Interviewer: The target is the mRNA interferase HigB from Endozoicomonas: MHIIAKKKFVEATQKHPRYADAIMETYQVLSKGSFTDTHVLQRIFKSLERFRYDKDAYIIDISGNHMRLIGIFYFKSQKVFIKHIVDHKEYDQIIKRCRKGGKL

The starting binder is a nanobody: EVQLVESGGGLVQPGGSLRLSCAASDYTFSIVLRGWYRQAPGKGREFVAAIFDDGSTYYADSVKGRFTISRDNSKNTVYLQMNSLRAEDTAVYYCAAYVWSPKKGWYWGQGTQVTVSS

Modelled complex:
Amino acid sequence: MHIIAKKKFVEATQKHPRYADAIMETYQVLSKGSFTDTHVLQRIFKSLERFRYDKDAYIIDISGNHMRLIGIFYFKSQKVFIKHIVDHKEYDQIIKRCRKGGKL
Amino acid sequence: EVQLVESGGGLVQPGGSLRLSCAASDYTFSIVLRGWYRQAPGKGREFVAAIFDDGSTYYADSVKGRFTISRDNSKNTVYLQMNSLRAEDTAVYYCAAYVWSPKKGWYWGQGTQVTVSS
Repeated sequence: MHIIAKKKFVEATQKHPRYADAIMETYQVLSKGSFTDTHVLQRIFKSLERFRYDKDAYIIDISGNHMRLIGIFYFKSQKVFIKHIVDHKEYDQIIKRCRKGGKL
Repeated sequence: EVQLVESGGGLVQPGGSLRLSCAASDYTFSIVLRGWYRQAPGKGREFVAAIFDDGSTYYADSVKGRFTISRDNSKNTVYLQMNSLRAEDTAVYYCAAYVWSPKKGWYWGQGTQVTVSS
């Protein structure tokens, strides 16, 4: 898929160096893969979940339950917009914001 | 295994320039990303610049507009052109690569010293 913006991965590896291998592995698999729908995507990323507060947003776990990627997936155009790559604490803050009607 | 060899460090005056080079030892690697990190005495290692296999580049805010990362694929080498150097740029500069094949992971050079002093 075409990834928009790759810088989110670089920033995440800087902020979370402990998980830098898993973050970059996720980048490479997404970047080089073609995923026709959520079913195909979930076969590769078994943790795939729909993000409750946005129609086309999905969540992928990175390094088990330590990190989460939130992205907007457009399967027809093979594009993914990376919104967040965060730990539990940051994820909880994003959920609180979205529950109150704030931006993803 | 990929080996990364940095060169081009040295002593330079404030406002001066240096060009760092990082050569990879083998052309058979699938390298996803190459970049530069730096570590000043008493500080953690910090990101400086990266270039992806598609040529897209990213910079730390502290170096934007002053540093340029580039590559020569025929020499399997990346460069860091450092202009308008400041005392705060004094550090050991490490070349890094994320390799996909044959053995996935991060690989690091030995580092090259850059000192910006009057």

Where do they meet?

Designer: On a helical face of HigB. The target's Val10, Met24 and Tyr27 offer hydrophobic surface, with Lys6, Lys7, Lys32, Asp21 and Glu25 supplying charge. The nanobody uses all three CDR loops and some framework, numbered sequentially along its chain. Every structure and binding outcome here comes from computation, not measurement.

Interviewer: The starting design is our template, and replacements are always in the binder. What about Lys104Pro with Trp106Phe, in CDR3? Lys104 forms a salt bridge with the target's Glu25. Trp106 lies against Thr13, Ala20, Asp21 and Met24, and hydrogen-bonds to Ala20's backbone.

Designer: The pair is predicted to impair binding severely, leaving no reliable pose. Proline lacks the charge and phenylalanine the ring NH, so either could be responsible.

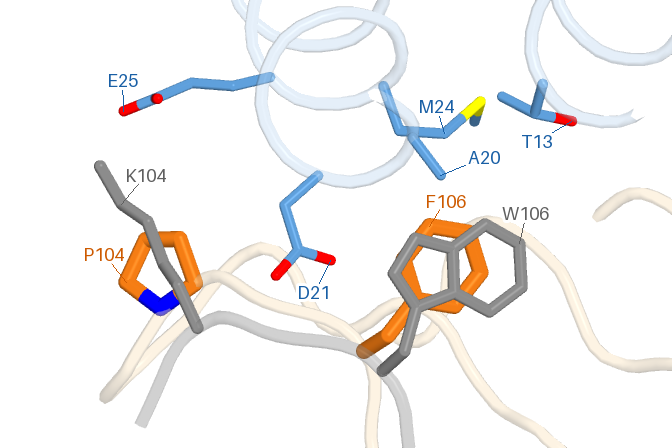
Trp106Phe and Lys104Pro near the target's Ala20, Met24 and Glu25, with old side chains gray, new ones orange and target residues blue. These views use one predicted model apiece and draw its polar contacts as dashes; the discussion ignores those that don't recur across predictions.

Interviewer: And Phe52Tyr with Tyr98Thr? Phe52, in CDR2, touches the target's Lys6, Val10 and Tyr27; Tyr98, in CDR3, touches Met24.

Designer: That candidate comes out far behind in the prediction and cannot be placed confidently. Adding a hydroxyl to a hydrophobic patch or uncovering Met24 might each be costly.

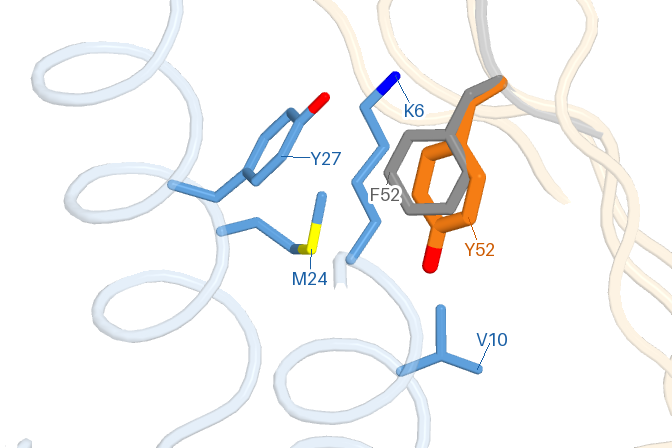
Phe52Tyr, overlaid on the template's pose, near the target's Lys6, Val10 and Tyr27.

Interviewer: What about Tyr58Ser with Lys104Tyr? Tyr58, in CDR2, rests against the target's Lys6 and Lys7, while Lys104 pairs with Glu25.

Designer: It is far inferior by the score, with no dependable pose. Losing both a packing surface and a charge pair may be too much.

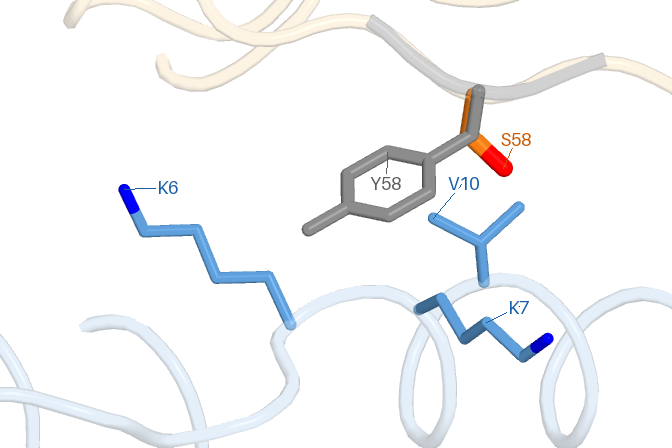
Tyr58Ser, overlaid on the template's pose, near the target's Lys6, Lys7 and Val10.

Interviewer: Ser56 only grazes the target's Lys6, and Gly105 its Asp21. How do Ser56Thr and Gly105Gln fare together?

Designer: They are computed to be highly unfavorable, and the pose becomes uncertain. Such faint contacts don't explain that; perhaps CDR3 needs glycine's flexibility.

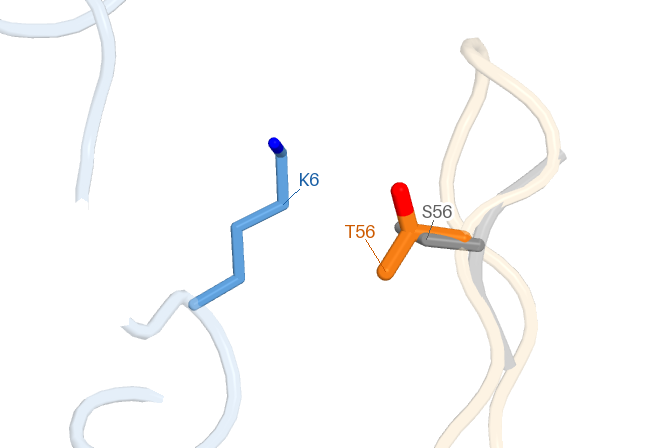
Ser56Thr beside the target's Lys6.

Interviewer: What does Phe52Trp do alone, where phenylalanine meets the target's Lys6, Val10 and Tyr27?

Designer: It is predicted to be very damaging in this template. No convincing pose emerges, possibly because the larger ring is hard to fit among its present neighbors.

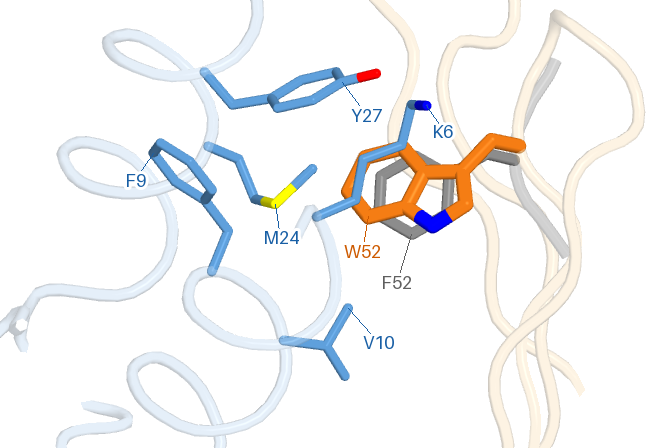
Phe52Trp among the target's Lys6, Phe9, Val10, Met24 and Tyr27.

Interviewer: Take Tyr58Asp with Trp100Ser. Tyr58 contacts the target's Lys6 and Lys7, and Trp100, in CDR3, covers Glu25 and Gln28.

Designer: This comes out far behind in the prediction, without a settled pose. Aspartate could complement the lysines, but removing two aromatic rings probably sacrifices too much surface.

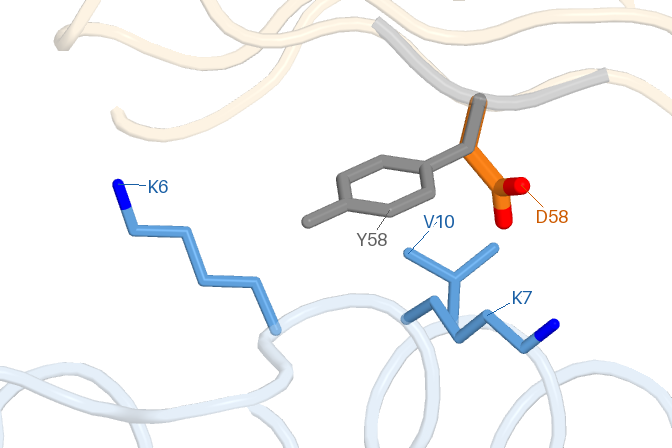
Tyr58Asp, overlaid on the template's pose, near the target's Lys6 and Lys7.

Interviewer: And Phe52Glu, replacing the ring that touches the target's Lys6, Val10 and Tyr27?

Designer: It is predicted to impair binding greatly, and the placement is unreliable. Despite the nearby lysine, a carboxylate likely suits this hydrophobic patch poorly.

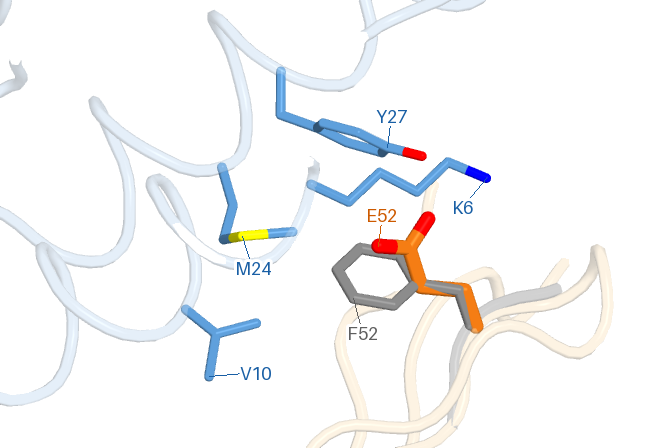
Phe52Glu, overlaid on the template's pose, near the target's Lys6, Val10 and Tyr27.

Interviewer: What about Tyr58Trp with Tyr98Ile? The first tyrosine lies against the target's Lys6 and Lys7, the second against Met24.

Designer: By the score, the candidate is much inferior, and it has no trustworthy pose. Both new residues are hydrophobic, so shape may be the trouble, at either position.

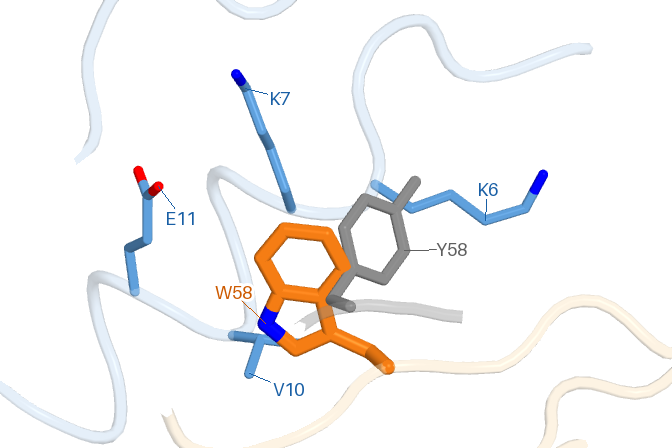
Tyr58Trp near the target's Lys6, Lys7, Val10 and Glu11.

Interviewer: And Gly105Leu alone, where glycine just brushes the target's Asp21?

Designer: It is computed to be strongly unfavorable, with no clear pose. This isolates position 105 and suggests the loop needs glycine's small size or backbone freedom.

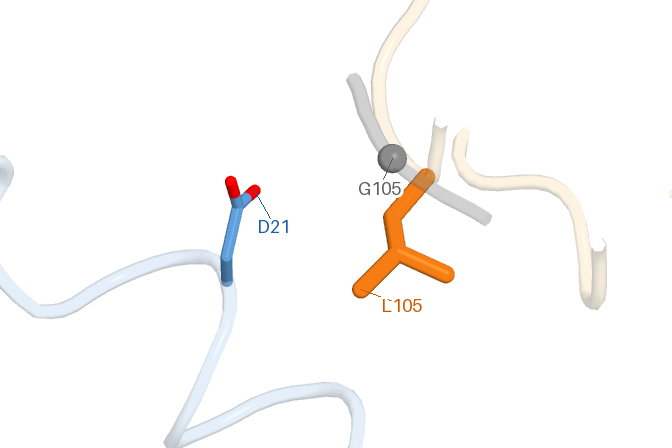
Gly105Leu beside the target's Asp21.

Interviewer: How about Tyr98Trp, where tyrosine rests on the target's Met24?

Designer: It is predicted to improve binding and becomes the template. Trp98 keeps Met24, reaches Glu25 and hydrogen-bonds to Asp21. The binder's Lys104 now also lies against Glu25, though Trp106 loses its bond to Ala20. Indole probably suits this spot by combining a broad face with a hydrogen-bond donor.

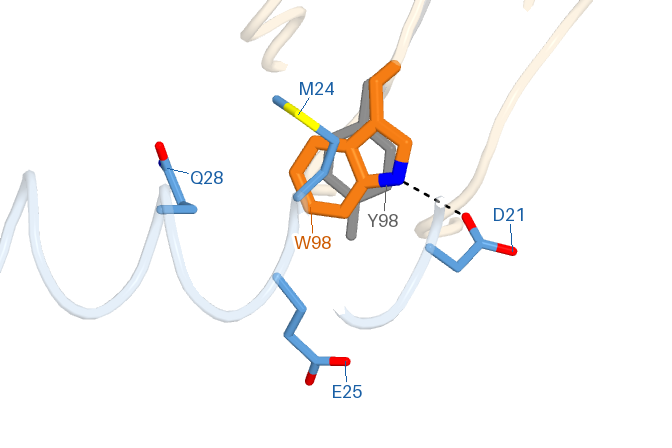
Tyr98Trp near the target's Asp21, Met24, Glu25 and Gln28.

Interviewer: Consider Val32Phe with Trp98Tyr. The binder's Val32, in CDR1, touches the target's Tyr27 and Gln28; Trp98 engages Asp21, Met24 and Glu25.

Designer: The prediction puts this far behind, with no secure pose. It undoes the tryptophan gain, but tyrosine gave a pose in the starting design, so crowding by Phe32 probably contributes.

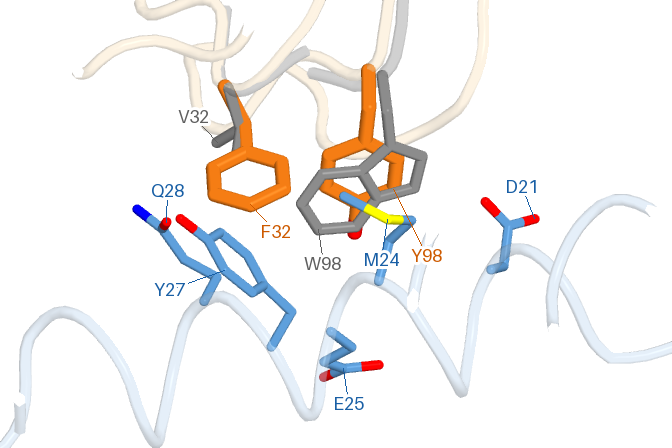
Trp98Tyr and Val32Phe, overlaid on the template's pose, near the target's Asp21, Met24, Tyr27 and Gln28.

Interviewer: And Phe52Asn with Lys104Phe? Phe52 meets the target's Lys6, Val10 and Tyr27, and Lys104 lies along Glu25 in a salt bridge.

Designer: Together they are predicted to be severely damaging, leaving the placement unresolved. Asparagine offers little hydrophobic surface and phenylalanine no charge; either loss might matter.

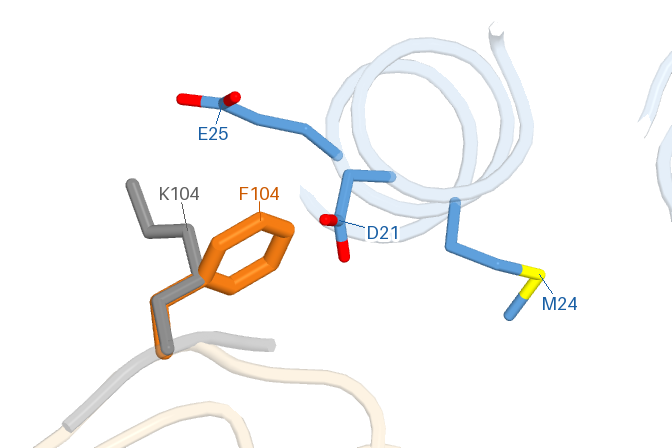
Lys104Phe, overlaid on the template's pose, near the target's Asp21, Met24 and Glu25.

Interviewer: What of Leu33Phe with Ser56Glu? Leu33, in CDR1, touches the target's Met24, while Ser56 scarcely reaches Lys6.

Designer: This candidate is superior by the score, so both replacements enter the template. Phe33 keeps the Met24 contact, and Glu56 lies against Lys6 and forms a salt bridge with it. The binder's framework Phe47 loses contact with the target's Gln14. The added charge pair is a plausible reason, but the larger ring may contribute too.

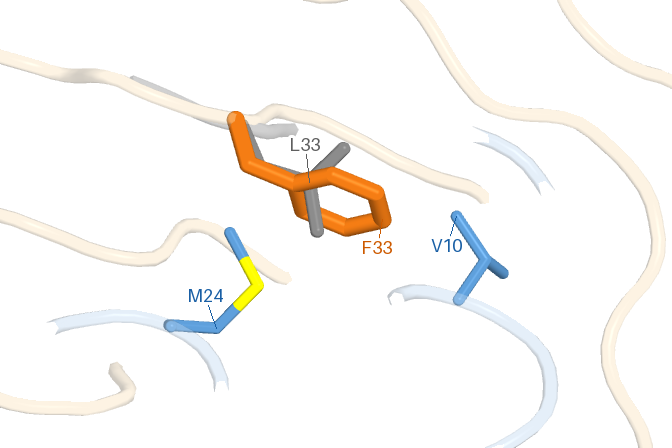
Leu33Phe near the target's Val10 and Met24.

Interviewer: Then Asp53Asn with Gly105Gln? Asp53, in CDR2, forms a salt bridge with the target's Lys32, and Gly105 skims Asp21.

Designer: They are computed to be very unfavorable. Asn53 holds no lasting contact with the target, and Gln105 still only skims Asp21. The lost salt bridge probably hurts, though replacing the glycine is also suspect.

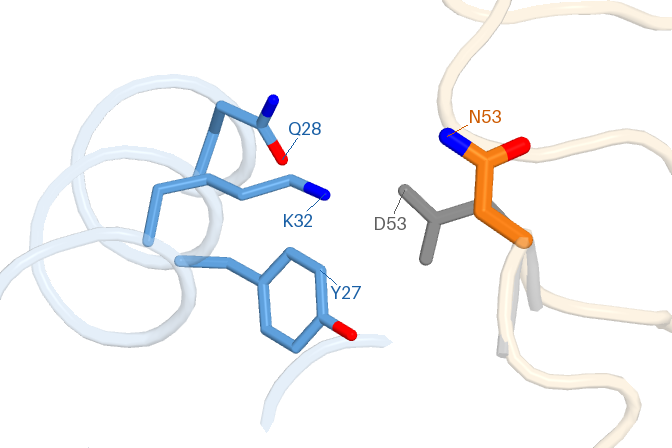
Asp53Asn near the target's Tyr27, Gln28 and Lys32.

Interviewer: What about Trp98Arg? The tryptophan hydrogen-bonds to the target's Asp21 and covers Met24 and Glu25.

Designer: It is predicted to impair binding sharply, and no credible pose remains. Arginine matches the nearby acids in charge, but apparently cannot stand in for the ring over Met24.

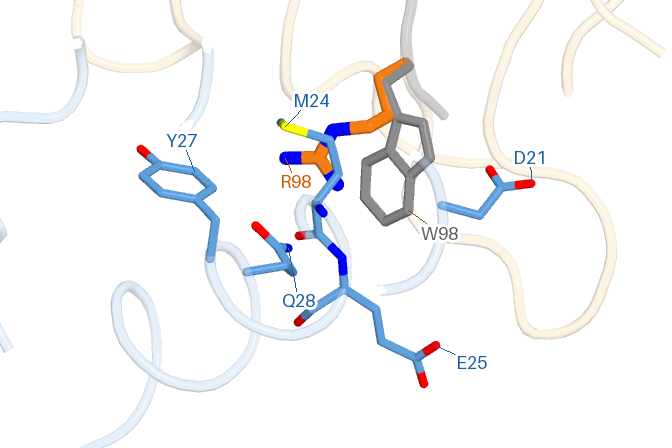
Trp98Arg, overlaid on the template's pose, near the target's Asp21, Met24 and Glu25.

Interviewer: And Phe52Trp with Tyr58Val? Phe52 touches the target's Lys6, Val10 and Tyr27. Tyr58 contacts Lys6 and Lys7, and in this template hydrogen-bonds to Lys6's backbone.

Designer: The pair comes out ahead in the prediction and is carried forward. Trp52 keeps the old contacts and adds Phe9 and Met24, while Val58 retains only Lys7. The binder's Val32 loses Gln28, and Trp106 loses Asp21. Wider hydrophobic coverage probably helps. Phe52Trp alone was computed to be very unfavorable earlier, so context matters: valine may make room, or the intervening replacements may support it.

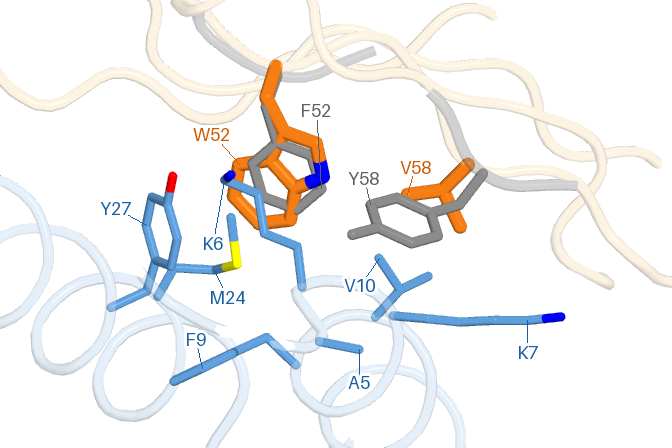
Phe52Trp and Tyr58Val near the target's Lys6, Lys7, Phe9, Val10, Met24 and Tyr27.

Interviewer: How do Asp54Tyr and Trp100Ile fare? Asp54, in CDR2, pairs with the target's Lys6, and Trp100 lies over Glu25 and Gln28.

Designer: They are predicted to be highly damaging, with the pose in doubt. A salt bridge and a broad ring disappear together, so neither can be singled out.

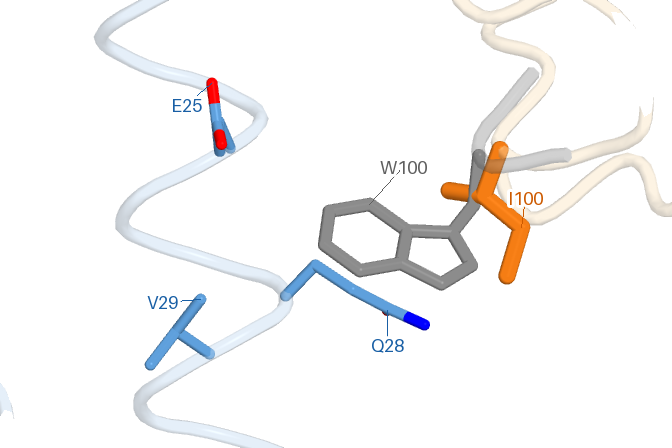
Trp100Ile, overlaid on the template's pose, near the target's Glu25, Gln28 and Val29.

Interviewer: And Val32Thr with Glu56Gln? The binder's Val32 touches the target's Tyr27, and Glu56 has its salt bridge with Lys6.

Designer: That is inferior by the score, so the template stands. Thr32 keeps Tyr27 and adds a hydrogen bond to Gln28, and the binder's Trp106 regains Asp21. Gln56 still touches Lys6 but cannot form the salt bridge. That loss may outweigh the gains, though threonine's polarity could also cost something.

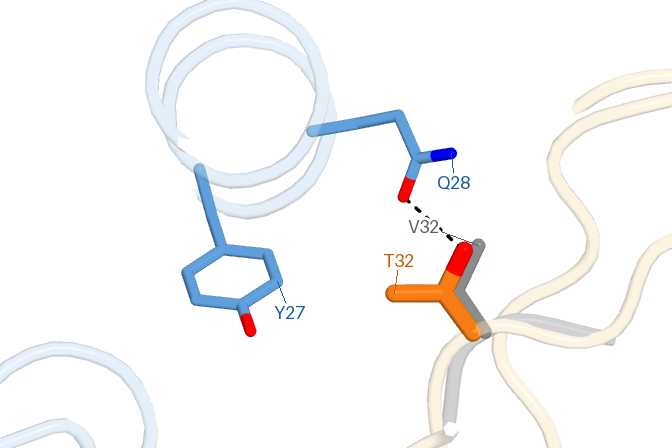
Val32Thr beside the target's Tyr27 and Gln28.

Interviewer: Which design is best overall?

Designer: The one carrying Leu33Phe, Phe52Trp, Ser56Glu, Tyr58Val and Tyr98Trp. It comes out far ahead of the start in the prediction, with a moderately confident interface. Its sequence is: EVQLVESGGGLVQPGGSLRLSCAASDYTFSIVFRGWYRQAPGKGREFVAAIWDDGETVYADSVKGRFTISRDNSKNTVYLQMNSLRAEDTAVYYCAAWVWSPKKGWYWGQGTQVTVSS

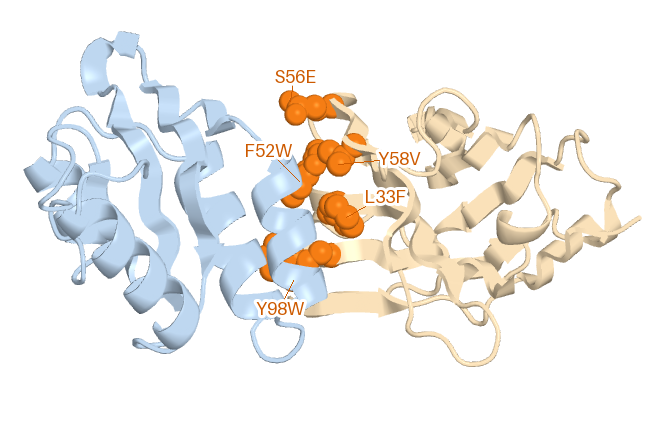
The final complex, with the target pale blue, the binder pale orange and side chains that differ from the start as orange spheres.

Interviewer: What does this target want from a binder?

Designer: The predictions favor an aromatic core. The binder's Phe33 and Trp52 cover the target's Val10 and Met24, with Trp52 extending to Phe9 and Tyr27 and accompanied by the compact Val58. In CDR3, Trp98 covers Met24 and hydrogen-bonds to Asp21, Trp100 covers Glu25 and Gln28, and Trp106 covers Thr13, Ala20 and Met24.

Around that core they favor complementary charges: the binder's Asp54 and Glu56 for the target's Lys6, Asp61 for Lys7, Asp53 for Lys32, and Lys104 for Glu25.

They disfavor swapping the rings at binder positions 52 and 98 for charged side chains, and replacing Gly105. Neutralizing salt bridges, shrinking Trp100 or Trp106, and enlarging Val32 also look risky, although that evidence comes only from paired replacements.